# Refining a nanobody against a bacterial DUF86 domain-containing protein

Target, a bacterial DUF86 domain-containing protein: MVSVEKITDKFSQLDEFLLILKGMQSTPLEAFLGDKILIGSAKYYLQVSIECCLDIANHIIAAETFRAPRDYADSFKVLEEHAILNADQGIKLRQMAKFRNRLVHLYGEIDDAYLYEFVSKDLQDILDFKKVIAAKFLTPPEASSNESPQRR

Starting nanobody, numbered sequentially along the chain: EVQLVESGGGLVKPGGSLRLSCAASGRTSRIPIMAWFRQAPGKEREFVSAISGAGYARYADSVKGRFTISRDNAKNSLYLQMNSLRAEDTAVYYCAATYDYFNPRYEELYEYWGQGTLVTVSS

The predicted pose of the binder on its target:
């Protein structure tokens, strides 16, 4: 079964990373390009944000016994096949998985203006992923009752 | 699936101008990176220009100041205005697209390619 606690923990991590990335959006492009520390932070927080999305996808795939993905990008294709993601989301998230591989393996060759565009324009794609996952797995009508058994 | 179709190639004299167009169709809500590559006879395909959705343009050194890339995001159309054409600009010009923000100069990143349009610059 899909674990609400595991997804909620990943959402909390992701929210922290996205807050940092969103803070960079107020920096003009010229200032961003002149700041190697800021560029490095953007690369790191994008990488770990995308990894949170991959961890959520792979948890769902395993818990629902869907087909095993062939690579990280294929994890989002599996979710698309099961109508958890629509086709447009599937394309965007598969691209993010490929870009994450670039961040890990080829970080010195990334075009920093294109990195800035990703931070400025495409964080909403991550937020949209969160919304879809929350709607499908975190708020079933009966599971939305306001009591927690673990509480005193 | 994205499909790309180029147009606007032809024969032009040195110093002349041409405008290339590329129409994208299929699953096309937003294509982050679109580019032009070219291949002269007997040579490797080479980068010409790329543009992001936000309009960040990149140019090969050989075409800077002579070529201008642009795009229409609503139509997912790509354009290349080629001015001051030279004999060495003779090539088949290819439209390319990718959803990968890595580095637009790298041919290997482009997932979708058109069939090409021939530009011939000769006296």
């Amino acid at each position: 079964m899909v674990s609400v606690e595991k997804i909620t923990d990943k959402f909390s991590q992701l929210d922290e990373f996205l807050l940092i990335l969103k803070g960079m959006q107020s920096t003009p492009l010229e200032a961003f390009l002149g700041d190697k520390i800021l560029i490095g932070s953007a690369k790191y927080y994008l990488q770990v944000s995308i990894e949170c999305c991959l961890d959520i996808a792979n948890h769902i795939i395993a818990a629902e016994t869907f087909r095993a993905p062939r690579d990280y990008a294929d994890s989002f294709k599996v979710l698309e096949e099961h109508a958890i993601l629509n086709a447009d989301q599937g394309i965007k998230l598969r691209q993010m998985a490929k870009f994450r591989n670039r961040l890990v393996h080829l970080y010195g060759e990334i075009d920093d203006a294109y990195l800035y565009e990703f931070v400025s324009k495409d964080l909403q794609d991550i937020l949209d992923f969160k919304k879809v996952i929350a709607a499908k797995f975190l708020t079933p009508p009966e599971a939305s009752s306001n009591e927690s058994p673990q509480r005193r | 699936e994205v499909q790309l179709v180029e147009s606007g190639g032809g024969l032009v004299k040195p110093g002349g101008s041409l405008r290339l167009s590329c129409a994208a169709s299929g699953r096309t809500s937003r294509i982050p990176i679109m580019a032009w590559f070219r291949q002269a006879p007997g040579k490797e395909r080479e980068f010409v220009s790329a543009i992001s959705g936000a309009g960040y343009a990149r140019y090969a050194d050989s075409v800077k100041g002579r070529f201008t890339i642009s795009r229409d995001n609503a139509k997912n159309s790509l354009y290349l205005q080629m001015n001051s054409l030279r004999a060495e600009d003779t090539a088949v010009y290819y439209c390319a697209a990718t959803y990968d923000y890595f580095n637009p100069r790298y041919e290997e990143l482009y997932e979708y390619w058109g069939q090409g349009t021939l530009v011939t610059v000769s006296s």

All structures and outcomes here come from comparing computed predictions, not from measurements.

## 1. P32H, Y99M, D100S and Y101F

Problem: Identify the impact of P32H, Y99M, D100S and Y101F on the starting nanobody's predicted binding strength.

Solution: Predicted binding strength falls sharply, so the start remains the running best. In its CDR3, Tyr99 rests on target Ile91 and Gln95, Asp100 forms a salt bridge with target Arg102, and Tyr101 nestles among target Phe99, Tyr114 and Phe118. Pro32, in CDR1, has no lasting contact. The variant cannot be placed reliably on the target, and no single mutation can be blamed.

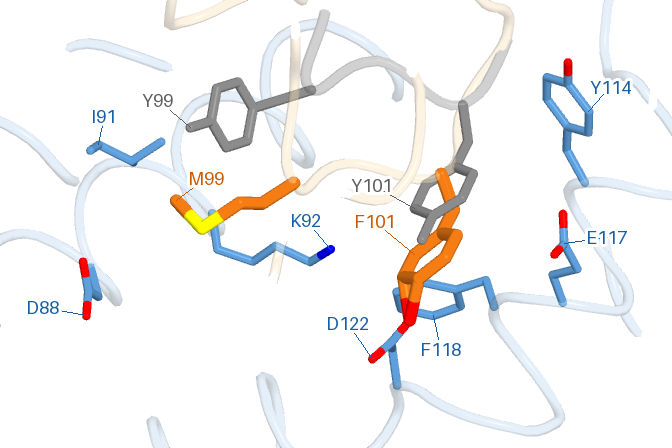
Y101F and Y99M are shown with old side chains in gray, new ones in orange, and target residues including Ile91, Tyr114 and Phe118 in blue. Dashes in these pictures mark polar contacts in a single prediction; some don't hold up in repeat predictions, and the text doesn't count them.

## 2. R27W, S29Y, I33D and R58W

Problem: How would you describe the impact of R27W, S29Y, I33D and R58W on binding?

Solution: Strongly negative, the prediction suggests, and the variant is dropped. Beforehand, binder Arg27 grazes target Ile91, and binder Ser29 hydrogen-bonds to target Asp88. Binder Ile33 and Arg58 lie against target Tyr114, with the arginine also pairing with target Asp111. Removing that charge pair or putting a carboxylate beside the ring could be costly, but the variant has no dependable pose to examine.

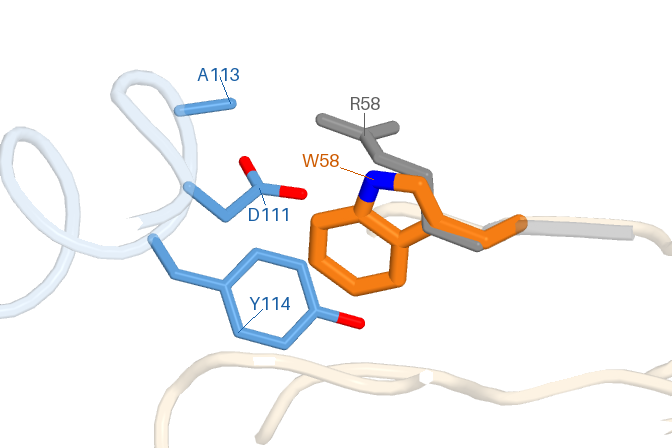
R58W is overlaid on the earlier design's pose, beside target Asp111, Ala113 and Tyr114.

## 3. R27I

Problem: The claim is that the R27I variant is a better predicted binder than the running best. Agree or disagree?

Solution: Agree, it is predicted to bind better and becomes the running best. Arg27, in CDR1, only brushes target Ile91, and the isoleucine makes no consistent contact. Binder Tyr99 also loses touch with target Ile91. The contacts do not explain the gain.

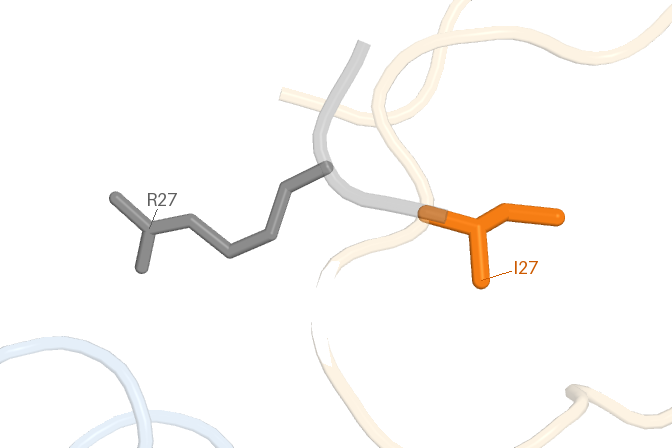
R27I is shown with the old binder overlaid on the new pose and no target residue near enough to draw.

## 4. S29F, A54H, Y99L and Y101I

Problem: What do S29F, A54H, Y99L and Y101I do to binding?

Solution: They greatly weaken predicted binding, and none is kept. In the running best, binder Ser29 hydrogen-bonds to target Asp88, while the backbones of binder Ala54 and Tyr99 bond to target Glu117 and Gln95, respectively. Binder Tyr101 occupies the target's aromatic patch. With every CDR altered and the variant's placement uncertain, the cause stays open.

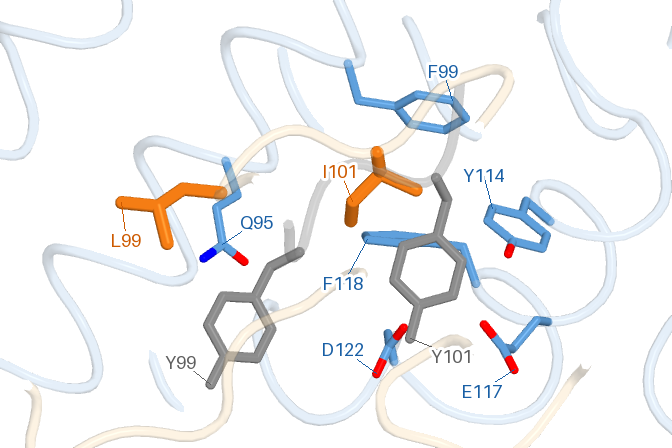
Y101I and Y99L appear with target residues including Gln95, Phe99, Tyr114 and Phe118.

## 5. P32K, Y99L, D100S and F102G

Problem: Identify the impact of P32K, Y99L, D100S and F102G on predicted binding strength.

Solution: Predicted binding strength rises greatly, and these mutations join R27I in the running best. Where proline made no lasting contact, binder Lys32 forms a salt bridge with target Asp122. Binder Arg30 leaves target Asp122 and Asp125 to pair with target Asp88.

In CDR3, Leu99 still lies against target Gln95 but loses the backbone hydrogen bond to it. Binder Ser100 trades aspartate's salt bridge for hydrogen bonds to target Arg102 and the backbone of target Gln95. Binder Gly102 gives up phenylalanine's broad packing yet keeps its backbone bond to target Asp111. Binder Tyr101 gains hydrogen bonds to target Glu117 and, through its own backbone, target Arg102. Smaller side chains may let the loop settle better, though the credit belongs to the set.

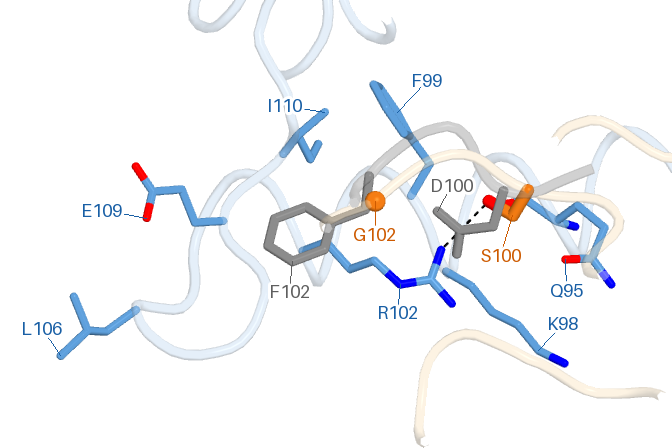
F102G and D100S appear with target residues including Gln95, Phe99, Arg102 and Ile110.

## 6. Y106R

Problem: How would you describe the impact of Y106R on binding?

Solution: Negligible, most likely, according to the prediction, so the running best keeps Tyr106. This CDR3 residue leans on target Tyr107, whereas arginine forms a salt bridge with target Glu109, which binder Asn103 now also rests against. The exchange of aromatic contact for a charge pair appears roughly even.

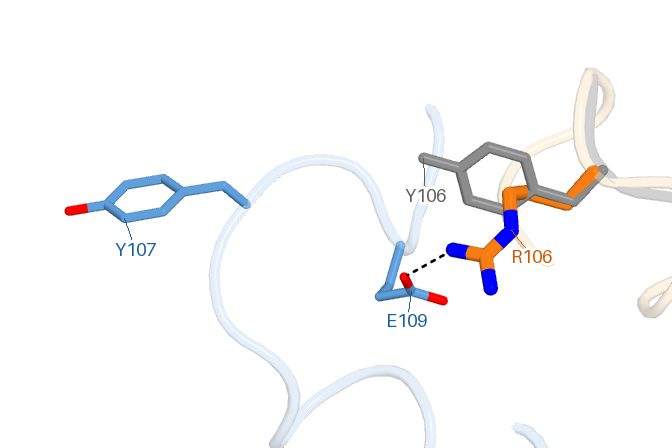
Y106R is shown beside target Tyr107 and Glu109.

## 7. L99Y, S100D, G102P and N103S

Problem: The claim is that the variant with L99Y, S100D, G102P and N103S is a better predicted binder than the running best. Agree or disagree?

Solution: Disagree; it is predicted to bind far worse and is set aside. Binder Tyr99 adds contact with target Lys92, and binder Pro102 with target Phe99, Ile110, Tyr114 and Leu115. However, binder Asp100 loses serine's hydrogen bonds and sits near the similarly charged target Asp122. Binder Ser103 lacks asparagine's backbone bond to target Glu109, and binder Tyr101 loses its bonds to target Arg102 and Glu117. Repulsion and lost hydrogen bonds plausibly outweigh the added packing.

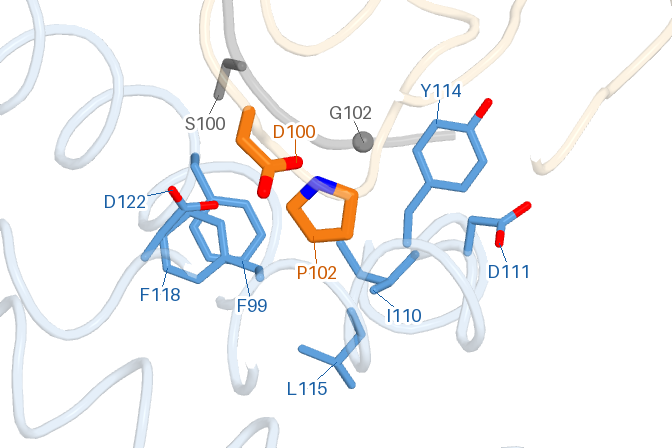
G102P and S100D appear with target residues including Phe99, Ile110, Tyr114 and Asp122.

## 8. G102M

Problem: What does G102M do to binding?

Solution: It weakens predicted binding severely, so glycine stays. Binder Gly102 bonds backbone to backbone with target Asp111, while the methionine variant finds no convincing position on the target. The remodelled loop may need glycine's small size or flexibility. That need would depend on context, since earlier designs accommodate phenylalanine here.

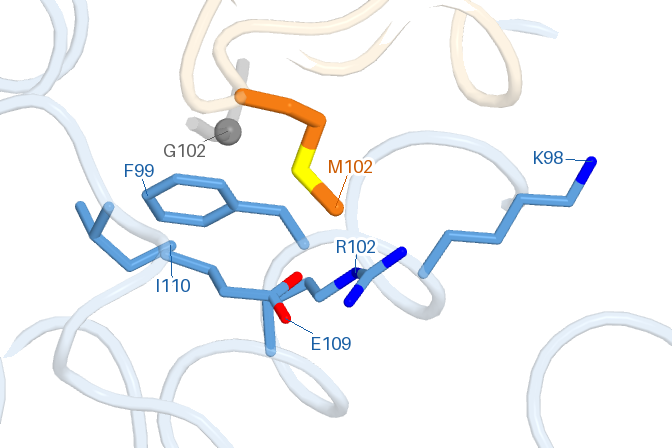
G102M is shown with target Lys98, Phe99, Arg102, Glu109 and Ile110.

## 9. I27R, R30L, L99F and G102F

Problem: Identify the impact of I27R, R30L, L99F and G102F on predicted binding strength.

Solution: Predicted binding strength decreases, and the running best stands. Binder Arg27 takes over the salt bridge to target Asp88 from binder position 30, while binder Leu30 and Phe99 both reach target Ile91. Binder Phe102 presses against target Lys98, Phe99 and Arg102 but loses the backbone bond to target Asp111. Binder Ser100 also loses its hydrogen bonds. New hydrophobic contact seems not to repay these losses, though the mutations' effects cannot be separated.

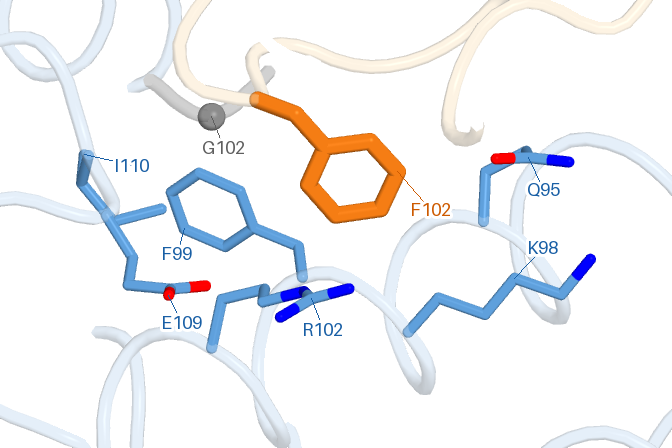
G102F appears with target residues including Lys98, Phe99 and Arg102.

## 10. Y101I

Problem: How would you describe the impact of Y101I on binding?

Solution: Strongly negative, as computed, so tyrosine is retained. Binder Tyr101 touches target Phe99, Tyr114, Glu117 and Phe118, and hydrogen-bonds to target Glu117 and Asp122. Isoleucine keeps only the phenylalanine contacts and the backbone bond to target Arg102. An aromatic pocket edged with acids probably suits a side chain offering both a ring and a hydroxyl.

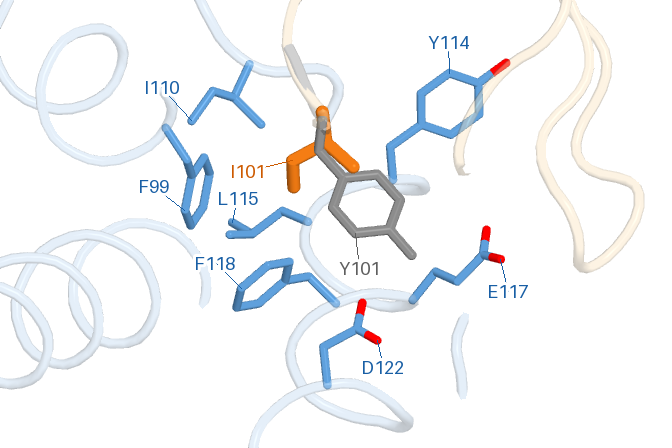
Y101I appears with target residues including Phe99, Tyr114, Glu117, Phe118 and Asp122.

## 11. I33L, S100T, G102F and Y106R

Problem: The claim is that I33L, S100T, G102F and Y106R make a better predicted binder than the running best. Agree or disagree?

Solution: Disagree; modelled binding is far worse, and nothing carries forward. Binder Leu33 still meets target Tyr114. Binder Thr100 keeps the bond to target Gln95 but loses that to target Arg102. Binder Phe102 lies against this arginine and forfeits the backbone bond to target Asp111. Binder Arg106 leaves target Tyr107 and brings its positive charge near target Arg102. Both repulsion and missing bonds may contribute.

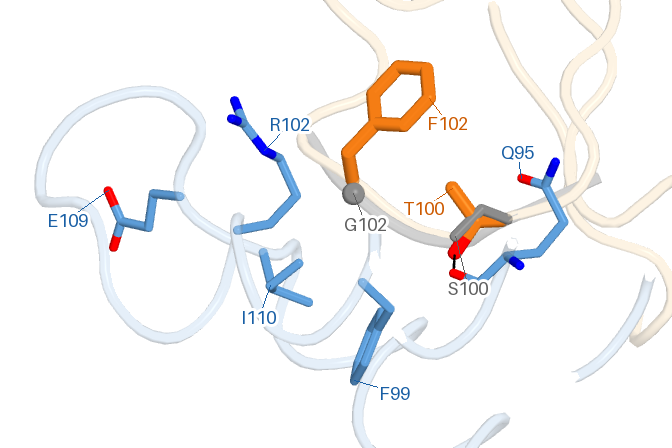
G102F and S100T appear with target residues including Gln95, Phe99 and Arg102.

## 12. I27R, L99Y, S100D and Y106R

Problem: What do I27R, L99Y, S100D and Y106R do to binding?

Solution: They weaken predicted binding greatly, leaving the running best unchanged. Binder position 27 remains peripheral, and binder Tyr99 adds contact with target Ile91. Binder Asp100 and Arg106 form salt bridges with target Arg102 and Glu109, respectively. Yet the backbones of binder Tyr101 and Gly102 lose their bonds to target Arg102 and Asp111. The seating of CDR3 may matter more than extra charge pairs.

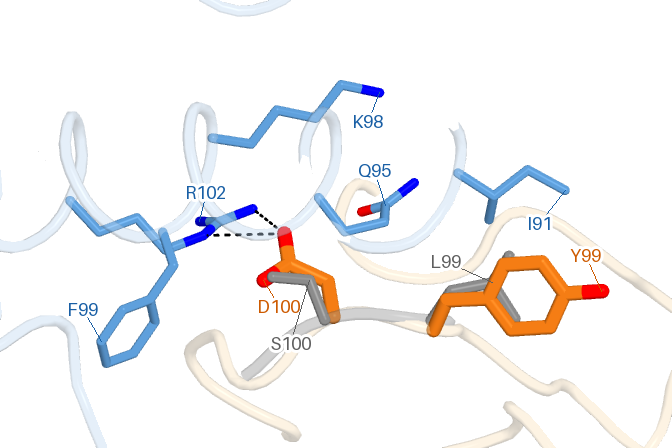
S100D and L99Y are shown with target Ile91, Gln95, Lys98, Phe99 and Arg102.

## 13. S100D

Problem: Identify the impact of S100D alone on predicted binding strength.

Solution: Predicted binding strength drops steeply, so serine stays. Binder Asp100 touches target Phe99 and forms a salt bridge with target Arg102, but loses the bond to the backbone of target Gln95. Neighbouring binder Tyr101 loses its bonds to target Arg102 and Glu117. Serine's small hydroxyl can donate a hydrogen bond as well as accept one, which a carboxylate cannot, and this may help position the loop.

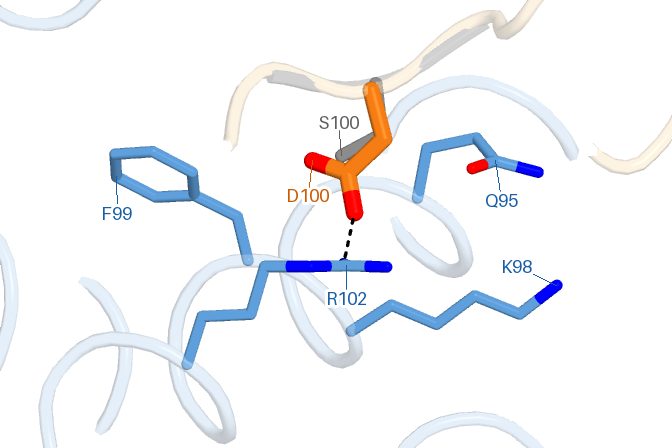
S100D is shown with target Gln95, Lys98, Phe99 and Arg102.

## 14. I33M

Problem: How would you describe the impact of I33M on binding?

Solution: The expected impact is strongly negative, and the running best keeps Ile33. Either side chain reaches from CDR1 to target Tyr114. With methionine, however, binder Tyr56 loses contact with target Glu117, and binder Gly102 and Pro104 let go of target Asp111. The longer, unbranched chain may shift how the neighbouring loops sit.

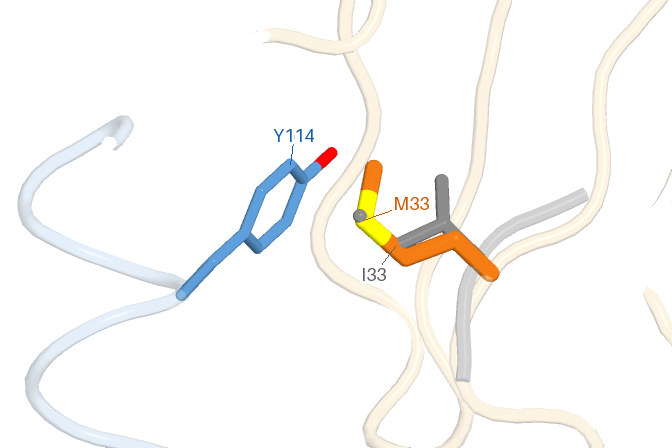
I33M is shown beside target Tyr114.

## 15. L99W

Problem: The claim is that the L99W variant is a better predicted binder than the running best. Agree or disagree?

Solution: Disagree; it is predicted to bind far worse, so leucine stays. Binder Trp99 keeps contact with target Gln95 and adds target Ile91, while binder Tyr101 loses its hydrogen bond to target Glu117. The bulky ring may nudge CDR3, but this modest change in contacts does not fully explain so large a drop.

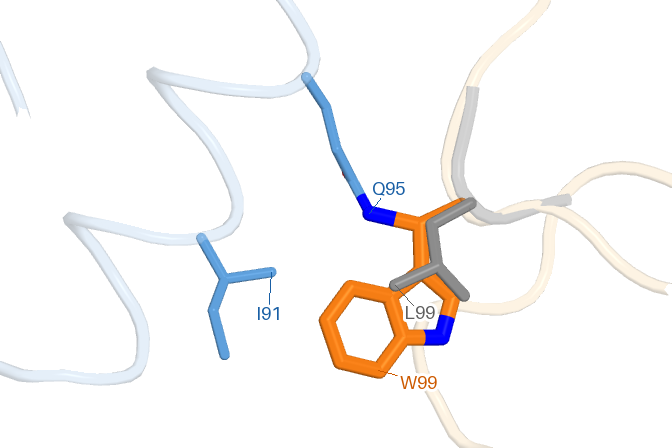
L99W is shown beside target Ile91 and Gln95.

## What this target wants from a binder

The overall best is variant 5, which carries R27I, P32K, Y99L, D100S and F102G and is predicted to bind far better than the start.

Final sequence: EVQLVESGGGLVKPGGSLRLSCAASGITSRIKIMAWFRQAPGKEREFVSAISGAGYARYADSVKGRFTISRDNAKNSLYLQMNSLRAEDTAVYYCAATLSYGNPRYEELYEYWGQGTLVTVSS

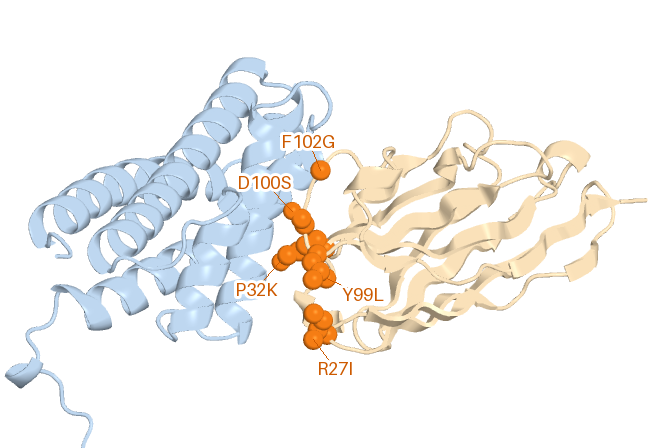
The whole final complex shows the target in pale blue and the binder in pale orange, with side chains that differ from the start as orange spheres.

The predictions favor a CDR3 with tyrosine at 101, its ring among target Phe99, Tyr114 and Phe118 and its hydroxyl reaching target Glu117 and Asp122. They favor small neighbours: binder Ser100, bonding to target Gln95 and Arg102, and binder Gly102, whose backbone meets target Asp111. At binder position 99, a moderate aliphatic side chain fares better than tryptophan.

Outside CDR3, branched binder Ile33 is preferred to methionine against target Tyr114. Binder Ser52, Gly53, Ala54 and Tyr56 gather around target Glu117, and positively charged binder Arg30, Lys32 and Arg58 pair with target Asp88, Asp122 and Asp111, respectively, although none of these is tested alone. At the binder's edge, isoleucine is favored over arginine at 27, while 106 accepts tyrosine or arginine.

The predictions disfavor aspartate at binder position 100, isoleucine at 101 and a larger residue at 102 in this loop, and they suggest keeping like charges apart. Above all, they favor preserving CDR3's hydrogen bonds over adding packing or salt bridges at their expense.